Student: The target is a glycosyltransferase family 2 protein from a Bacteroidia bacterium: MSELSIDKSRIVIVIPTYNEGDRLERVVNAIQKLGYHKIVVVDDNSVDGSVNNLRSKEVIVLQHVLNRGSGASTETGLSFVRETMDFDALITIDADTQHDPTDIDILLKEHFRQEADLTIGNRFMSDSNDIPDKTKFYNGIANITTSIICGKRVYDSQSGFKVFSRSAIKQIELNQDRFAHCSEALIKAHRLGLKVIDVPIKVYYPVEIRDKGQNLVNGIKTFINLIQNMLFKNN

The starting minibinder is: SKYKSLKDVKPEDGPNIILVPALSFLSKKEMQKLKKELESLGVLVEIMPKNTIMVVVEEDTDVDEVKRIKLEAVKKKQ

Predicted complex (target, then binder):
Amino acid sequence: MSELSIDKSRIVIVIPTYNEGDRLERVVNAIQKLGYHKIVVVDDNSVDGSVNNLRSKEVIVLQHVLNRGSGASTETGLSFVRETMDFDALITIDADTQHDPTDIDILLKEHFRQEADLTIGNRFMSDSNDIPDKTKFYNGIANITTSIICGKRVYDSQSGFKVFSRSAIKQIELNQDRFAHCSEALIKAHRLGLKVIDVPIKVYYPVEIRDKGQNLVNGIKTFINLIQNMLFKNN
Amino acid sequence: SKYKSLKDVKPEDGPNIILVPALSFLSKKEMQKLKKELESLGVLVEIMPKNTIMVVVEEDTDVDEVKRIKLEAVKKKQ
Repeated sequence: MSELSIDKSRIVIVIPTYNEGDRLERVVNAIQKLGYHKIVVVDDNSVDGSVNNLRSKEVIVLQHVLNRGSGASTETGLSFVRETMDFDALITIDADTQHDPTDIDILLKEHFRQEADLTIGNRFMSDSNDIPDKTKFYNGIANITTSIICGKRVYDSQSGFKVFSRSAIKQIELNQDRFAHCSEALIKAHRLGLKVIDVPIKVYYPVEIRDKGQNLVNGIKTFINLIQNMLFKNN
Repeated sequence: SKYKSLKDVKPEDGPNIILVPALSFLSKKEMQKLKKELESLGVLVEIMPKNTIMVVVEEDTDVDEVKRIKLEAVKKKQ
């Protein structure tokens, strides 16, 4: 019956964050309620007081002293866990409430069942996700670009919701400080011959007005940064 | 410091803030000197790969002094 039981004490959750307001605390609370208590928040020098909201929470906060980008924040968390913690799997999840923490259990079960090295929470595999058309378009470009670079089909290159095996954490080091780091993880995993799988996840795109036109610019920046990284090959 | 190693920092001990300065341009010798200076504030300091330094902030840690020591190290390099 319980052969797929997950020992949650062997799971580490890494949450990169920058100016997410009270959403950060809500994500942390939801993850703790699910029984995951090894939580590492990586704050990219937020100025909105959001990290102060964690004072009463049982988490570790790694705090950058200047803003370095989401890729740098993710690698800071991975490096800390790689060097200091004992774990079976590490999960990255965004602090912006677009991901559903209840999918953590689903990702982990498939990750261990398939003996994967990297499991991608795939936004585009679930018919129930209402993904904005512009988001689909620019993610499509990013997915094609990443697939060409990997030499293998990639279905969601920009997902921040991933499961890494201990082996993957020891072999993958992220050098992209900004938006290209999601593709970087995939490219490096494939080049190392690691087993990469996709699992459908739920995603939410709330009707809040804040800056949704910026997604277009961010998609183009991700493209450019990926090309720049390929030219310099920072393994 | 209450801690002997970053491995001793646990989530259940409350929010443990670890400052991560970006000082990758310093030499190994300069990093060790900075580590010793920061340790004089009574805090745990560890040097991680890629010349990353991590400083464990406790309730009585003077965070502004930690940040000031970082700035002094940068000025000496220039």

How does it sit?

Tutor: Every structure and binding effect here is computed, not measured. Binder Asn16, Ile18 and Val20 pair backbone to backbone with the target's Val59 to Gln63 stretch. Binder Leu6, Ile18 and Met54 gather around target Phe80, while binder Lys50 forms a salt bridge with target Glu173.

Student: In the first round, binder Ile18 goes to Pro and Met48 to Phe. Is the predicted label gain, loss or neutral?

Tutor: Loss, a large one. No reliable pose emerges, so contacts cannot explain it. Proline lacks the amide hydrogen used in strand pairing, making it a suspect, but neither substitution is isolated.

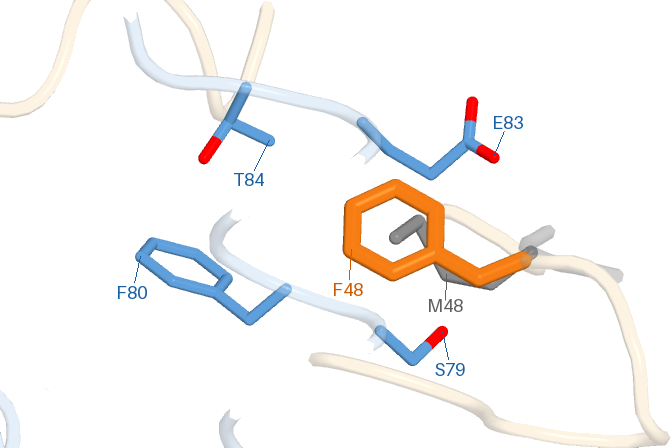
Met48 to Phe near target Phe80 and Glu83, with the old side chain gray, the new orange and target residues blue. These views use one predicted model apiece and draw its polar contacts as dashes; only those that persist from model to model count as bonds in the text.

Student: Evaluate Val20 to Leu with Pro49 to Thr: better binder, worse or equivalent?

Tutor: Worse, as modelled. Val20 pairs with target Gln63 and nestles against target His64 and Thr76; leucine rests on target Val65 instead, perhaps too long for that niche. Position 49 also loosens its contact with target Glu83.

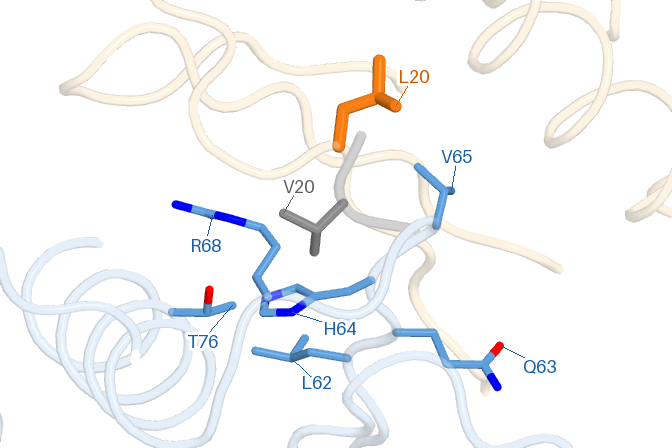
Val20 to Leu near target Gln63, His64, Val65 and Thr76.

Student: Rate Pro11 to Ala for predicted affinity: positive, negative or null?

Tutor: Null, most likely. Alanine keeps the contact with target Val59 and gives up target Ile60, apparently at little cost.

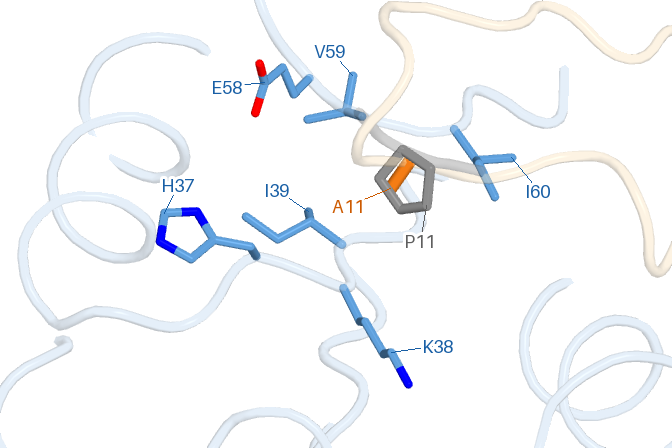
Pro11 to Ala near target Val59 and Ile60.

Student: Say we change Glu12 to Arg and Pro15 to Ile. Is a gain, a loss or no real change expected?

Tutor: No real change. Position 12 stays peripheral, and position 15 leaves target Arg55. Binder Leu6 loses target Phe80 and binder Asn16 its bond to target Val59; the contacts don't explain why this is tolerated.

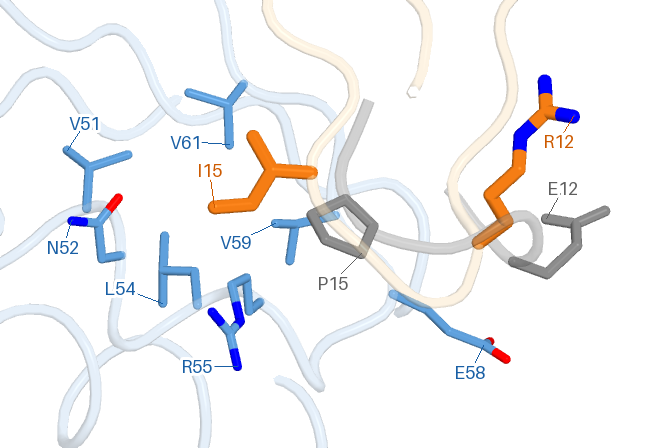
Pro15 to Ile and Glu12 to Arg near target Arg55, Glu58 and Val59.

Student: Assume Gly14 to Trp and Pro15 to Leu are introduced. Is binding predicted to drop?

Tutor: Yes, steeply. Tryptophan reaches target Ile60 and Phe80, whereas glycine hardly touches anything, but position 15 leaves target Arg55, and binder Val9, Pro11 and Asn16 lose contacts at target Val59 or Ile60. The added bulk may displace the loop.

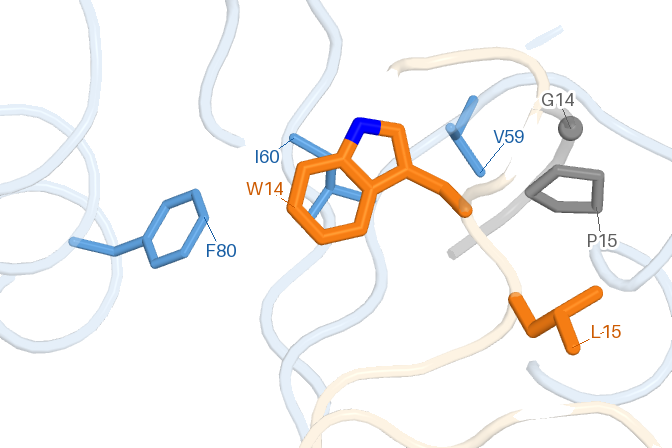
Gly14 to Trp and Pro15 to Leu near target Ile60 and Phe80, with the old binder overlaid on the new pose.

Student: How would you label Ile18 to Arg with Lys50 to Leu?

Tutor: A predicted loss. Arginine hydrogen-bonds to target Gln63 but gives up isoleucine's backbone pairing and its packing against target Leu62 and Phe80. Leucine cannot keep lysine's salt bridge or its hydrogen bond to target Asn175. Either could be responsible.

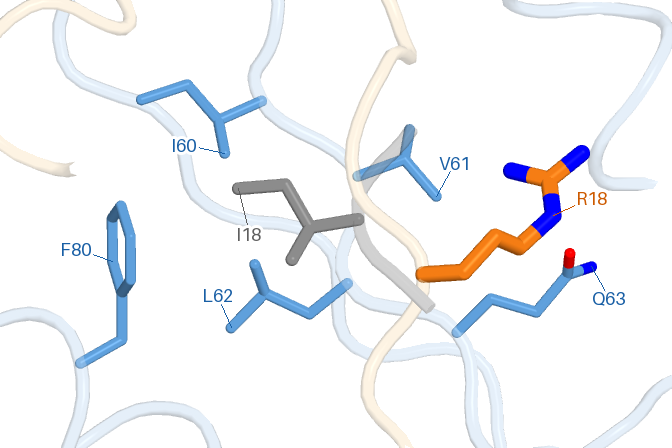
Ile18 to Arg near target Leu62, Gln63 and Phe80.

Student: Is Ile17 to Met better, worse or equivalent?

Tutor: Equivalent, by prediction. Methionine leans on target Gln63, which isoleucine only brushes, without evident benefit. The starting design remains the incumbent.

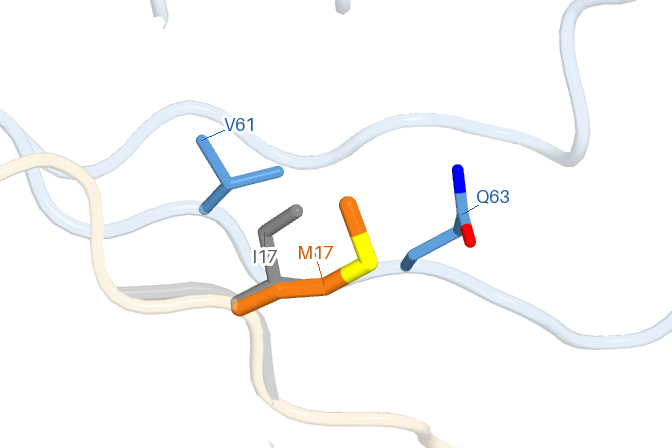
Ile17 to Met near target Val61 and Gln63.

Student: Rate Lys10 to Val with Leu19 to Val for predicted affinity.

Tutor: Positive, most likely, and both enter the incumbent. Position 10 grazes target Ile60 either way. Leu19 lies against target Gln63 and Val65; Val19 forms backbone bonds with both and packs against target Leu62, Gln63, His64 and Thr76, much as binder Val20 does at the start. Binder Pro11 and Pro15 take over Asn16's bonds to target Val59 and Val61. This suggests the strand slips by one residue, plausibly because compact, strand-favoring valine suits the niche, though the pair is not separated.

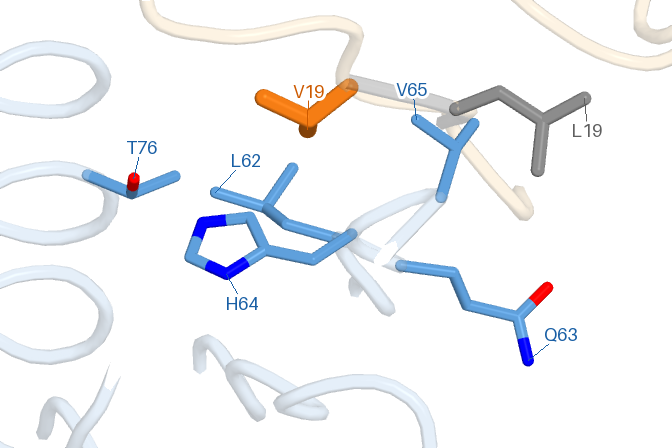
Leu19 to Val near target Leu62, Gln63, His64, Val65 and Thr76.

Student: Say this round changes Pro15 to Met and Pro49 to Asn. Gain, loss or no real change?

Tutor: A large predicted loss. Methionine forfeits proline's packing on target Ile60 and backbone bond to target Val61. Position 49 trades packing on target Glu83 for a hydrogen bond to target Ser79. Either proline's rigidity may help hold this arrangement.

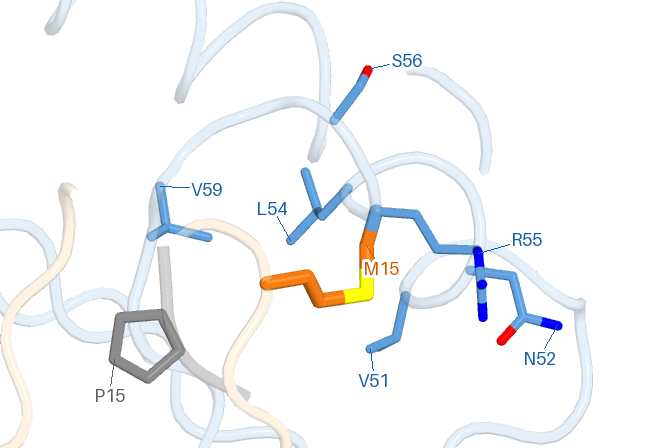
Pro15 to Met near target Arg55 and Val59, with the old binder overlaid on the new pose.

Student: Assume Gly14 to Asn. Is binding predicted to drop?

Tutor: No, it is predicted to stay level. Glycine skims target Val59, while asparagine meets target Arg55 and bonds to the backbone of target Glu58. Polar contacts may merely replace those with water. Glycine stays.

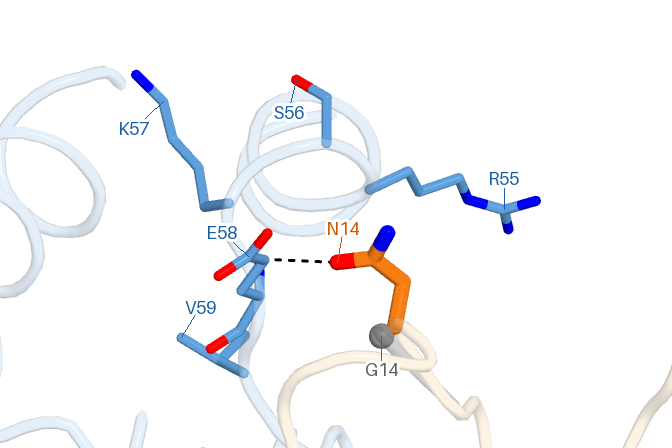
Gly14 to Asn near target Arg55 and Glu58.

Student: Label Val20 to Ala with Ala22 to Asp: gain, loss or neutral?

Tutor: A predicted gain, making a new incumbent. Ala22 scarcely reaches target Arg68, but aspartate forms a salt bridge with it. Position 20 relaxes its contact with target Val65. The charge pairing is the likelier cause, although both substitutions arrive together.

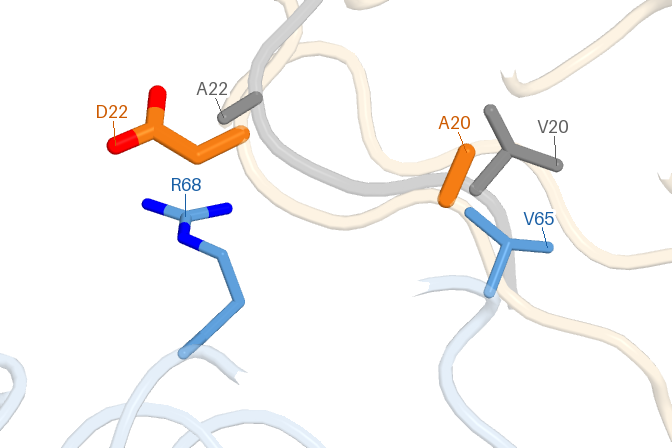
Val20 to Ala and Ala22 to Asp near target Val65 and Arg68.

Student: Evaluate Glu12 to Leu with Met48 to Arg.

Tutor: A worse binder, as computed. Position 12 loses its faint touch on target Glu58. Arginine rests against target Glu83 like methionine, forming no salt bridge despite the opposite charge. Binder Leu6 loses target Phe80, and binder Pro15 loses target Ile60 and Val61, so the harm may be indirect.

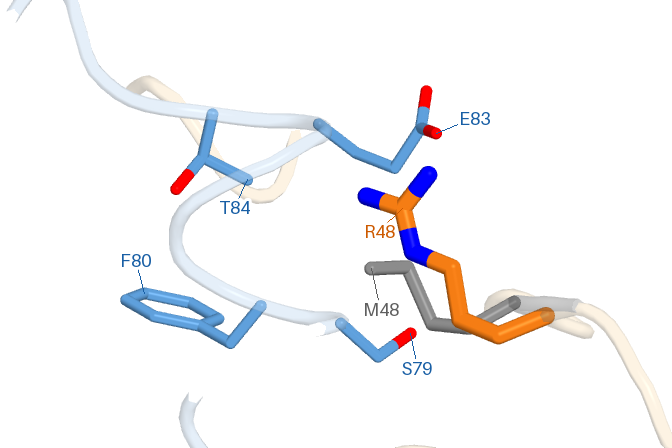
Met48 to Arg near target Phe80 and Glu83.

Student: Is Pro11 to Arg positive, negative or null for predicted affinity?

Tutor: Negative, most likely. Proline now sits against target Lys38 and Ile60 and bonds to the backbone of target Val59. Arginine finds no lasting contact, and binder Val9 and Pro15 lose their holds too. Since alanine is tolerated in the starting arrangement, the trouble may be arginine's size or charge, or proline's larger role after the slip.

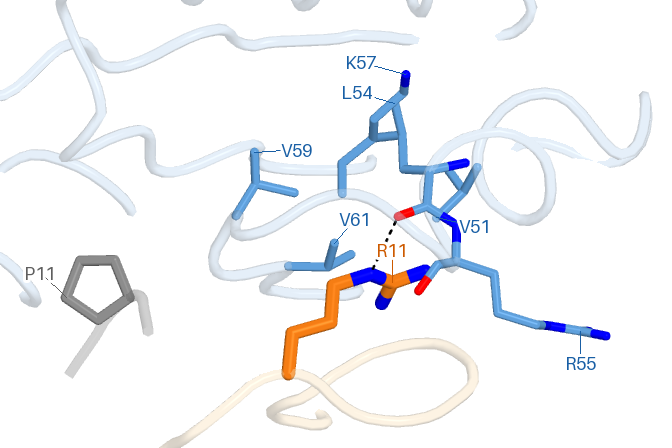
Pro11 to Arg near target Arg55, Lys57 and Val59, with the old binder overlaid on the new pose.

Student: Say we engineer Asn16 to Leu. What is expected for binding?

Tutor: A predicted gain, and leucine joins the incumbent. Asparagine touches and hydrogen-bonds to target Gln63; leucine spreads across target Arg55, Val61 and Gln63, while binder Lys67 supplies a bond to that glutamine. Broader nonpolar packing probably helps.

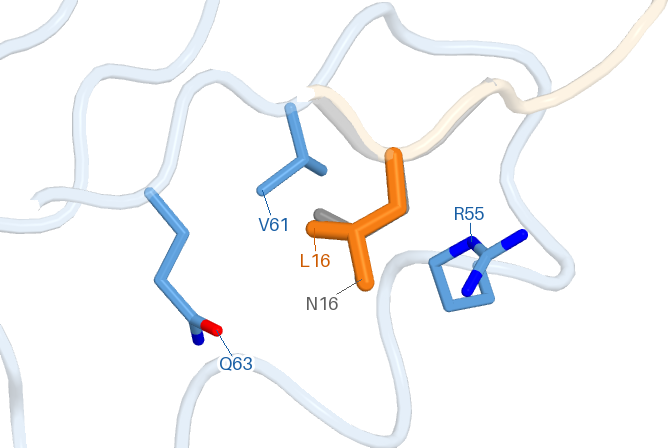
Asn16 to Leu near target Arg55, Val61 and Gln63.

Student: Assume Val19 to Leu and Pro21 to Ala. Is binding predicted to drop?

Tutor: Yes, predicted to drop. Leucine keeps only the packing on target Gln63, losing both backbone bonds. Alanine touches target Val65, abandoning proline's contacts with target His64 and Arg68. Binder Leu16 pairs with target Val59 and Val61, suggesting the strand slips back.

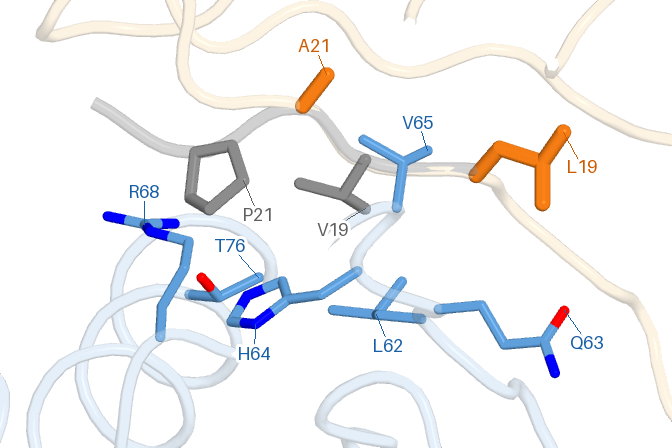
Val19 to Leu and Pro21 to Ala near target Gln63, His64, Val65 and Arg68.

Student: Which design is best overall?

Tutor: The one carrying Lys10 to Val, Asn16 to Leu, Leu19 to Val, Val20 to Ala and Ala22 to Asp. It is predicted to bind far better than the start, with a confidently modelled interface: SKYKSLKDVVPEDGPLIIVAPDLSFLSKKEMQKLKKELESLGVLVEIMPKNTIMVVVEEDTDVDEVKRIKLEAVKKKQ

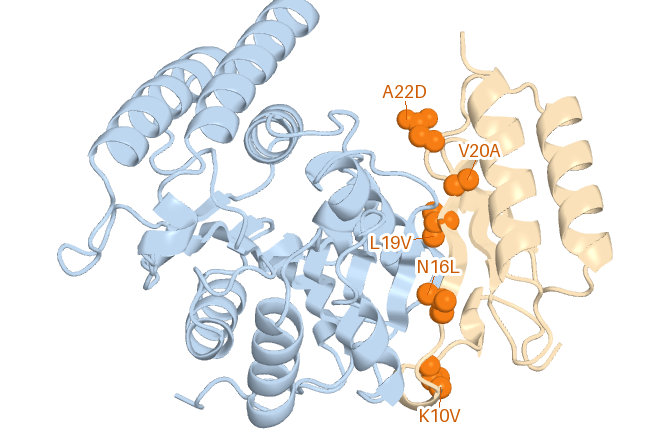
The final complex, with the target pale blue, the binder pale orange and changed side chains as orange spheres.

Student: What does this target want from a binder?

Tutor: The predictions favor backbone pairing along target Val59 to Val65, with binder Ile17 covering target Leu62 and Phe80, and compact binder Val19 beside target His64 and Thr76. They favor nonpolar leucine at binder position 16 and probably an acid at 22, facing target Arg68. Binder prolines 11, 15 and 21 flank the strand, Leu6 and Met54 add nonpolar cover for target Phe80, and binder Lys50 hydrogen-bonds to target Asn175.

They disfavor arginine at binder position 11. On evidence from paired substitutions only, they also discourage leucine at 19, proline or arginine at 18, and bulky residues at 14 and 15 together. A new contact is a poor bargain when it disturbs the backbone pairing without replacing it.